# Fitting a helical minibinder to a Hahella polyketide synthase protein

How does a binder cover exposed hydrocarbon while also accommodating the charges beside it? This site presents leucine, valine, proline and phenylalanine side chains, bordered by acidic groups and an arginine. The target is a Hahella protein annotated as "polyketide synthase modules and related protein", and the sequence may represent a single domain.

Target sequence: MKLEKEYIVSFILDRASELTKTSREQLIGDTALASIGVDSLYAVLICGRLEDHFGIEIEPILMFEHRTANEVADALLKMAQPV

The starting minibinder has 94 residues and meets the site mainly through helices 1 and 4, along with helix 3 and a loop.

Starting design: SEELEEILRRILFFLEFLKDLVSSETILAIKRALIEEDFKGAVEAIRIYKEEFKEKFKKRIEEYDEEEREILKRWKKKFEKQFESFKEILKENA

Co-folded model of the target and the binder:
């Protein structure tokens, strides 16, 4: 499966919008997820859905070190090497 | 050592991430123990942190549906493994 940054970012923002009940149109890849109400459990839910959707295993530190969907997507792409 | 300093930084970063599930007093106790290089005290403080985490996590997941709870339980296990890894590293340096 080929991972693309734009797809990963959109997936994260869709899940964040659903959890925080913010307008999806207000969210961009550089939005600080904590600023819209993504707490630790919401971040875990987003990560778990990323794992299930893309068939990967995510280390907890990845969400802990990154604050935006762009940053998370970049980290995931580095972790998941193209085949 | 540089390796130990990076490990301590990762421990502190991890603890701050979960701060909405654990009291600020417990987090501060771990930070002080790590700064003072009291690694035996840090292990004990992490044990307390883990118990607070477990109690609050159990209550907080009741707010979520069945599918969400399964994700949260899977990640609780990841966090618990991380706590044990941190304690082992600290014991080796005590």
């Amino acid at each position: 499966m080929k991972l693309e940054k734009e797809y990963i970012v959109s997936f994260i923002l869709d899940r964040a919008s659903e959890l925080t009940k913010t307008s999806r149109e207000q969210l961009i890849g550089d939005t600080a997820l904590a600023s819209i109400g993504v707490d630790s459990l919401y971040a875990v839910l987003i990560c778990g859905r990323l794992e299930d959707h893309f068939g990967i295993e995510i280390e907890p530190i990845l969400m802990f070190e990154h604050r935006t969907a762009n940053e998370v997507a970049d980290a995931l792409l580095k972790m998941a090497q193209p085949v | 050592s540089e390796e130990l300093e990076e490990i301590l930084r990762r421990i502190l970063f991890f603890l701050e991430f979960l701060k909405d599930l654990v009291s600020s007093e417990t987090i501060l106790a771990i930070k002080r123990a790590l700064i003072e290089e009291d690694f035996k005290g840090a292990v004990e403080a992490i044990r307390i942190y883990k118990e607070e985490f477990k109690e609050k996590f159990k209550k907080r997941i009741e707010e979520y549906d069945e599918e969400e709870r399964e994700i949260l339980k899977r990640w609780k296990k990841k966090f618990e493994k991380q706590f044990e890894s941190f304690k082992e590293i600290l014991k080796e340096n005590a």

All structures and binding outcomes here are computational estimates, and none has been measured. Edits always refer to the binder, and each mutant is made from, and compared with, the best design so far.

## The surface around target Pro60 and Phe64

Mutant 1. What happens when p.Phe17Val in helix 1 is combined with p.Trp75Arg in helix 4?

Result: Predicted binding is about the same, and neither edit is kept. Phe17 rests on the target's Ser40, Ala43, Met63 and Phe64, whereas valine reaches only Phe64. Arg75 gives up tryptophan's packing on target Cys47, Ile58 and Pro60, but forms a salt bridge with Glu51 and hydrogen bonds to the backbone of Ile58 and Glu59. Polar gains may offset the lost packing.

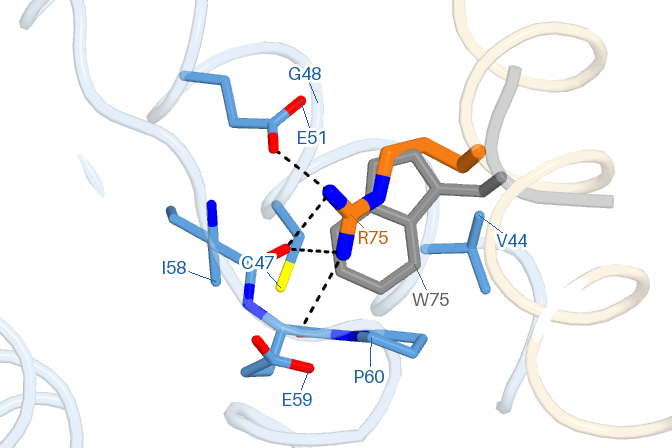
The p.Trp75Arg edit near target Val44, Glu51 and Pro60, with the old side chain gray, the new one orange and target residues blue. Each close-up shows one of several predicted models, with close polar atoms joined by dashes; the text goes by what most predictions agree on, which may be fewer bonds.

Mutant 2. How does p.Phe13Gly, in helix 1, affect binding?

Result: Little change is predicted, and Phe13 stays. Its ring lies against the target's Phe64 and Glu65, while glycine only grazes Phe64. That packing appears dispensable here.

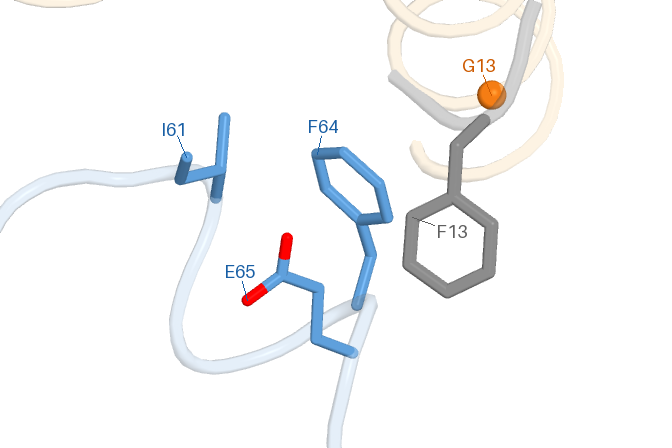
The p.Phe13Gly edit beside target Ile61, Phe64 and Glu65.

## Target Leu41 and the acidic border

Mutant 3. What follows from p.Leu21Thr, farther along helix 1?

Result: The edit is predicted to weaken binding and is dropped. Leu21 packs against the target's Leu41, but the shorter, more polar threonine makes no lasting contact. Binder Phe57 also loses Leu41, suggesting that these side chains cover it together.

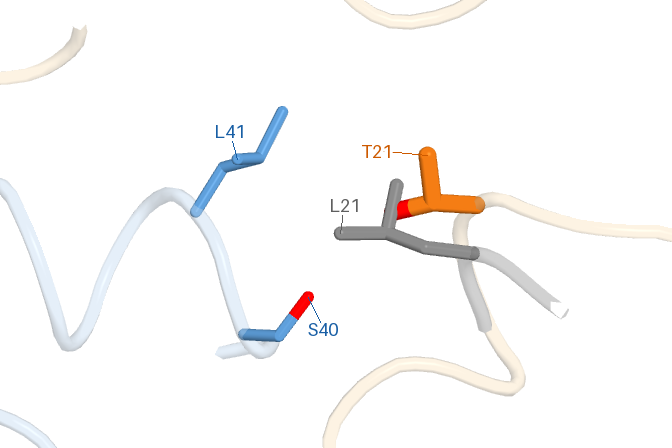
The p.Leu21Thr edit beside target Ser40 and Leu41.

Mutant 4. How does the pair p.Asp20Val, in helix 1, and p.Arg60Gln, in helix 3, fare?

Result: Weaker binding is predicted, so both are discarded. Valine removes a like charge near the target's Asp39, but also loses Asp20's hydrogen bonds to target Ser40, including its backbone. Gln60 still touches target Leu41 but lacks arginine's salt bridge to Asp39. Either loss could contribute.

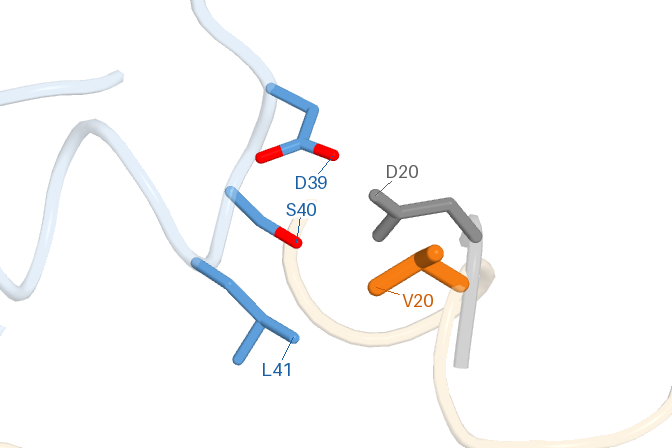
The p.Asp20Val edit near target Asp39, Ser40 and Leu41.

Mutant 5. What is the effect of p.Arg74Ala in helix 4?

Result: This edit is predicted to weaken binding, and Arg74 remains. Arginine pairs with the target's Glu51 and Asp52 and donates a hydrogen bond to the Gly48 backbone. Alanine does none of this, and no new contact compensates, so a long cation seems well suited to this acidic spot.

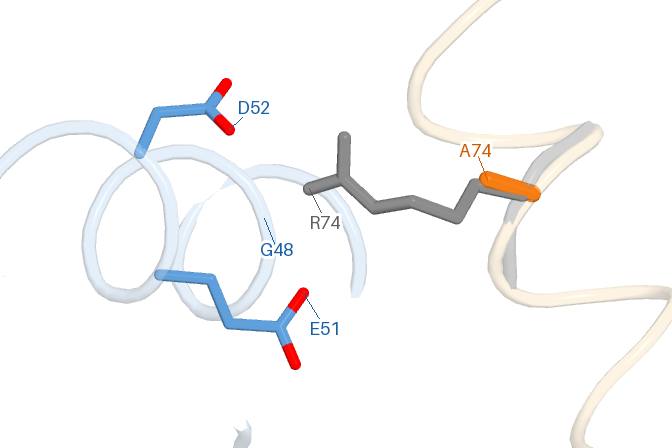
The p.Arg74Ala edit facing target Gly48, Glu51 and Asp52.

## Binder position 17 and its surroundings

Mutant 6. What does p.Phe17Tyr do?

Result: It leaves predicted binding essentially unchanged and is not adopted. With the added hydroxyl, the ring still meets the target's Ser40 and Phe64 but leaves Ala43 and Met63. Binder Arg10 and Leu18 pick up contacts nearby, with no net advantage.

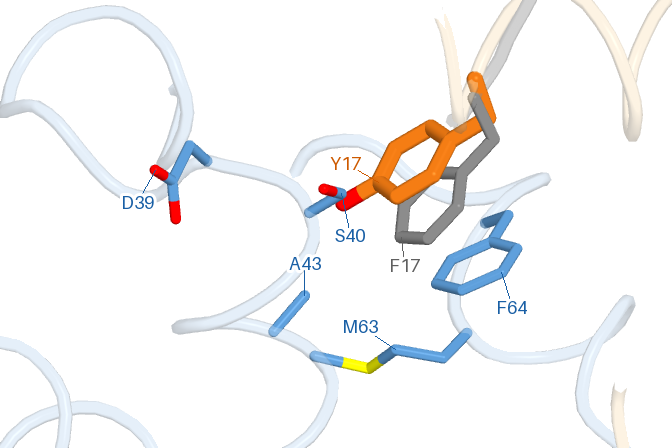
The p.Phe17Tyr edit near target Ser40, Ala43, Met63 and Phe64.

Mutant 7. What if p.Phe17Val is paired with p.Phe57Arg in helix 3?

Result: The pair is predicted to weaken binding greatly and is set aside. Val17 again touches only the target's Phe64. Arg57 loses phenylalanine's packing on target Leu41, and binder Arg60 loses its salt bridge to target Asp39. Since mutant 1 tolerates Val17, suspicion falls on placing a charge at position 57, although that edit is never tested alone.

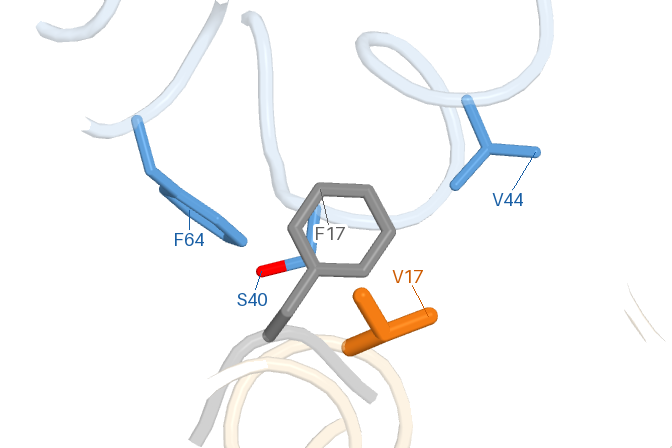
The p.Phe17Val edit near target Ser40, Val44 and Phe64, with the old binder overlaid on the new pose.

Mutant 8. How does p.Phe17Gly compare?

Result: The edit is predicted to strengthen binding, and this mutant becomes the best design so far. Glycine only brushes the target's Ser40 and Phe64, but binder Phe14 gains packing on target Pro60 and Ile61, and binder Arg10 pairs with target Glu65. Removing the side chain may let helix 1 settle in a way that valine and tyrosine do not. Some of these contacts also appear with Tyr17, however, so they explain the gain only in part.

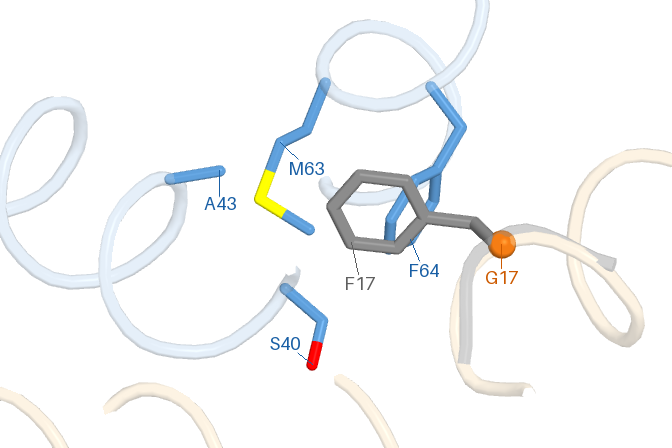
The p.Phe17Gly edit near target Ser40, Ala43, Met63 and Phe64.

## Helix 4 and neighbouring helices

Mutant 9. What do p.Glu68Arg and p.Ile71Val, both in helix 4, do together?

Result: Predicted binding holds roughly level, and the pair is not retained. Both new side chains still touch the target's Leu45, but Arg68 cannot pair with target Arg49 as glutamate does, and Val71 no longer reaches Gly48 or Arg49. New contacts from binder Gln82 and Phe86 to target Ile61 may compensate.

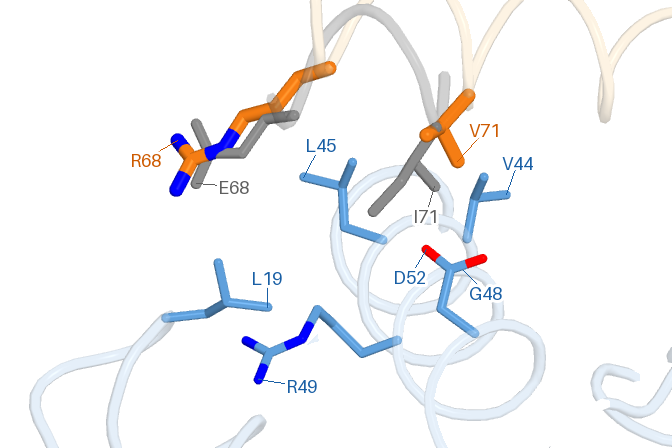
The p.Ile71Val and p.Glu68Arg edits near target Leu45, Gly48 and Arg49.

Mutant 10. What comes of p.Trp75Gln?

Result: No appreciable change in binding is predicted, so Trp75 stays for now. Tryptophan spreads over the target's Val44, Cys47, Glu51, Ile58, Pro60 and Met63 and hydrogen bonds to Glu51. Glutamine keeps only the Val44 packing. As in mutant 1, the large ring seems to contribute less than its footprint suggests.

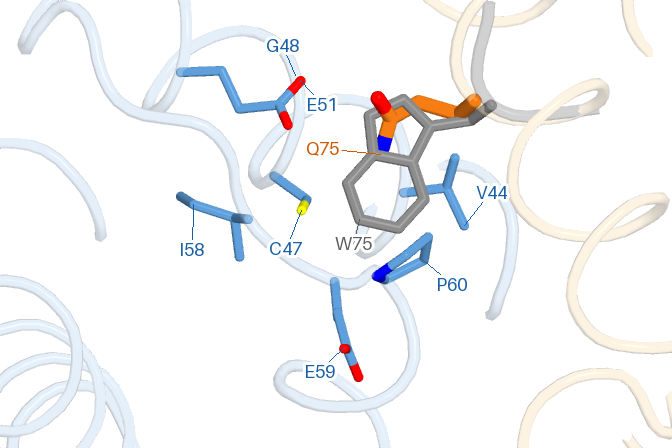
The p.Trp75Gln edit near target Val44, Cys47, Glu51 and Pro60.

Mutant 11. How does the binder respond to p.Phe14Ile in helix 1?

Result: Binding is predicted to weaken, and the edit is dropped. Isoleucine meets the same target residues as phenylalanine, Pro60, Ile61 and Phe64, while binder Phe57 loses target Leu41. The local contacts do not explain the decline. Isoleucine branches close to the backbone, which might fit this helical position poorly.

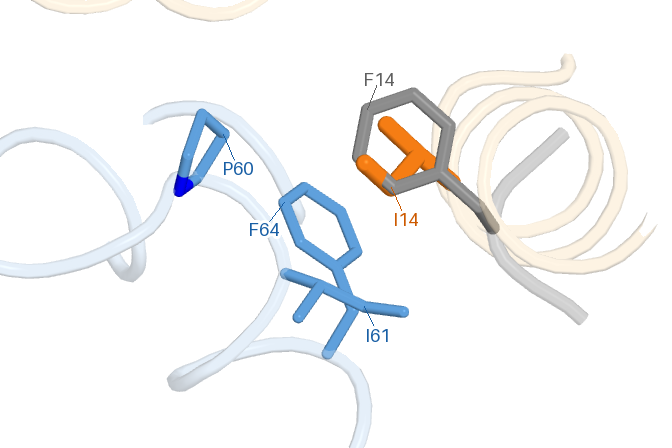
The p.Phe14Ile edit against target Pro60, Ile61 and Phe64.

Mutant 12. What happens when p.Trp75Gln is accompanied by p.Val43Ala in helix 3?

Result: Together they are predicted to strengthen binding, and both enter the best design so far. Gln75 packs on the target's Val44 and this time preserves the hydrogen bond to Glu51. Binder position 43 has no persistent target contact before or after. Because Gln75 alone is neutral, Ala43 appears to matter, by itself or in combination. It may adjust the binder's own packing, though the contacts cannot show this.

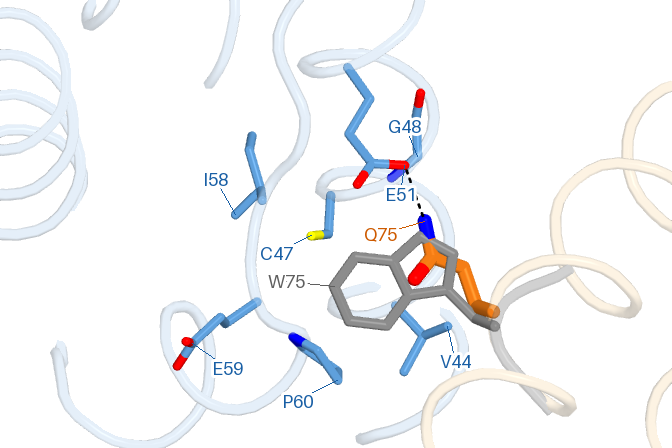
The p.Trp75Gln edit of this mutant, near target Val44, Glu51 and Pro60.

## Helix 1 opposite target Ile61, Phe64 and Glu65

Mutant 13. What is the consequence of p.Leu18Lys?

Result: Much weaker binding is predicted, so Leu18 is retained. Both side chains touch the target's Phe64, but binder Phe13 and Phe14 lose contacts with target Ile61 and Pro60, respectively. Lysine probably brings a charge into a nonpolar setting, where shedding water is costly.

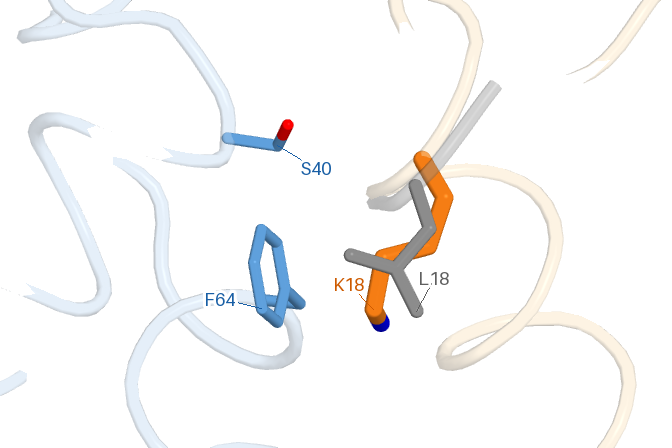
The p.Leu18Lys edit near target Ser40 and Phe64.

Mutant 14. What does p.Phe14Leu bring?

Result: This edit is predicted to strengthen binding and joins the best design so far. Leucine keeps only the target's Ile61, leaving Pro60 and Phe64. Elsewhere, binder Arg10 replaces Arg9 as the partner of target Glu65, binder Asp20 bonds to the target's Ser40 backbone, and binder Leu21 meets target Leu41. Leucine is smaller than phenylalanine and branches farther out than isoleucine, so it may seat the helix better than either, although isoleucine was tried on an earlier design.

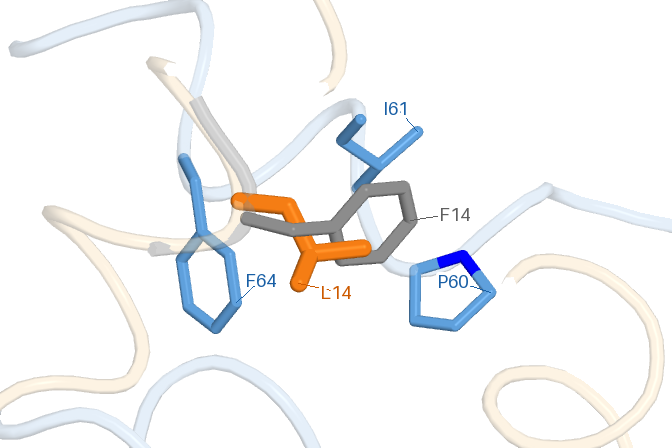
The p.Phe14Leu edit beside target Pro60, Ile61 and Phe64.

Mutant 15. How does the charge reversal p.Arg10Glu play out?

Result: The reversal is predicted to weaken binding and is not kept. Arg10 forms salt bridges with the target's Glu59 and Glu65. Glutamate preserves the packing on target Ile61 but loses those bridges and puts a negative charge near Glu65, so electrostatics is the likely cause.

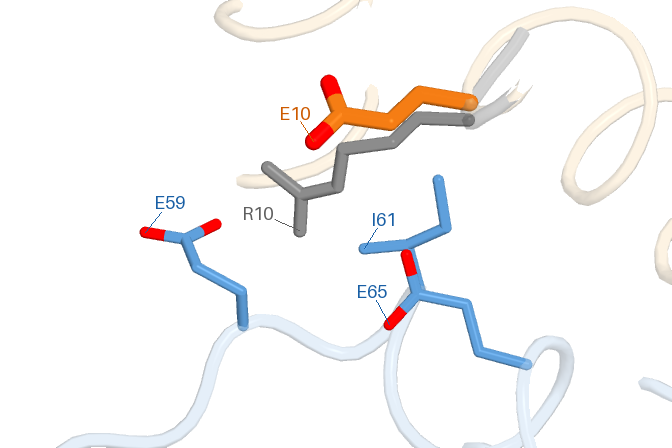
The p.Arg10Glu edit near target Glu59, Ile61 and Glu65.

## The ridge of target Leu41, Val44 and Leu45

Mutant 16. What difference does p.Arg60Lys make in helix 3?

Result: Predicted binding hardly moves, and Arg60 stays. Lysine still lies against the target's Leu41 but makes no salt bridge to Asp39. That bridge thus seems nonessential while the charge and packing remain, which hints that it is not the whole story in mutant 4.

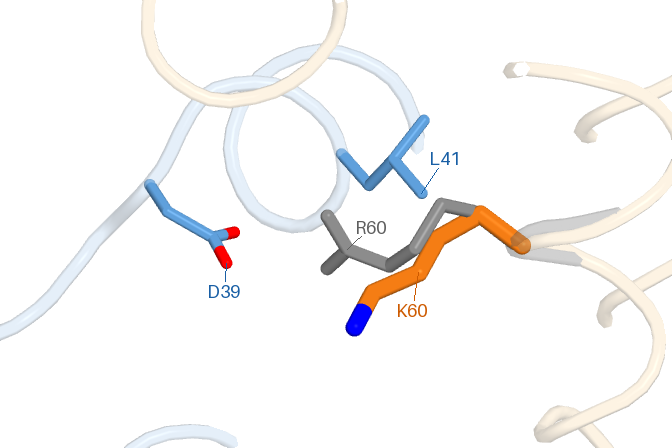
The p.Arg60Lys edit beside target Asp39 and Leu41.

Mutant 17. How do p.Leu21Ile in helix 1 and p.Glu67Gln in helix 4 behave together?

Result: Similar binding is predicted, and neither edit is carried forward. Isoleucine maintains the packing on the target's Leu41 that threonine loses, consistent with a need for a sizeable nonpolar side chain. Gln67 gives up glutamate's salt bridge to target Arg49, with no evident cost in this combination.

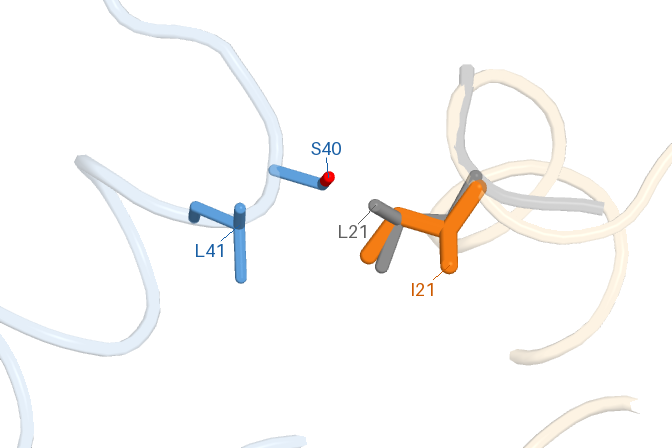
The p.Leu21Ile edit beside target Ser40 and Leu41.

Mutant 18. What results from p.Leu72Gln in helix 4?

Result: The edit is predicted to weaken binding, and leucine remains. Glutamine reaches the same target residues, Val44 and Leu45, but its polar amide probably suits their hydrocarbon surfaces poorly. Binder Leu21 also loses touch with target Leu41.

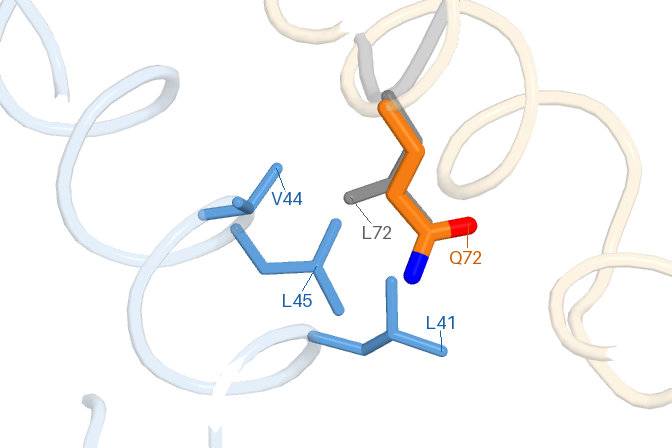
The p.Leu72Gln edit against target Leu41, Val44 and Leu45.

Mutant 19. And what of p.Leu72Ala?

Result: Binding is predicted to weaken sharply, and the edit is dropped. Alanine scarcely reaches the target's Val44 and Leu45. Binder Tyr64 also loses target Tyr42, and binder Asp20 loses its bond to the target's Ser40 backbone. Taken with glutamine, this suggests that position 72 needs both bulk and nonpolar character.

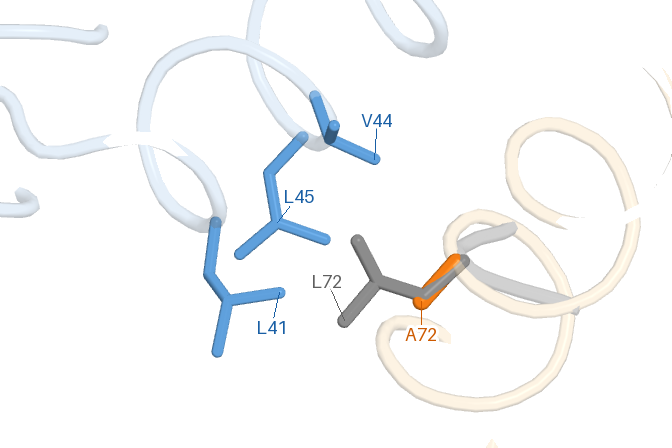
The p.Leu72Ala edit near target Leu41, Val44 and Leu45.

## The interface as a whole

The overall best is mutant 14, which carries p.Phe14Leu, p.Phe17Gly, p.Val43Ala and p.Trp75Gln. It is predicted to bind far more strongly than the starting design, and its interface is modelled with confidence.

Final design: SEELEEILRRILFLLEGLKDLVSSETILAIKRALIEEDFKGAAEAIRIYKEEFKEKFKKRIEEYDEEEREILKRQKKKFEKQFESFKEILKENA

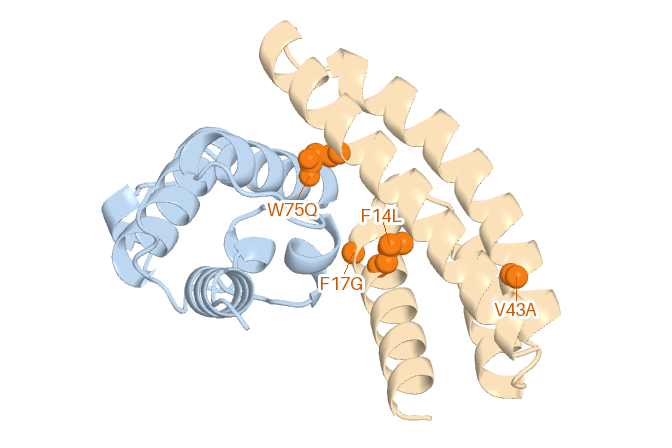
The whole final complex, with the target pale blue, the binder pale orange and side chains that differ from the start as orange spheres.

The predictions favor nonpolar cover for the target's hydrophobic surface. Binder Leu72 belongs against target Val44 and Leu45, binder Leu18 against target Phe64, and leucine or perhaps isoleucine at binder position 21 against target Leu41. Binder Phe57 probably helps cover Leu41 too. Binder Tyr64 and Phe79 extend this packing, but neither is tested.

At the border, the predictions favor positive charge: binder Arg10 opposite target Glu59 and Glu65, and binder Arg74 opposite target Glu51 and Asp52. Binder Asp20 is worth preserving for its hydrogen bonds to target Ser40, though the evidence comes from a paired edit. Salt bridges to target Asp39 and Arg49 look more negotiable.

Greater bulk is not always favored. The best predicted design has leucine at binder position 14, glycine at 17, and glutamine at 75 together with alanine at 43. The changes to avoid are a charge at binder position 18 and probably 57, a small or polar residue at 72, threonine at 21, isoleucine at 14, and removal or reversal of the positive charges at 74 and 10, respectively.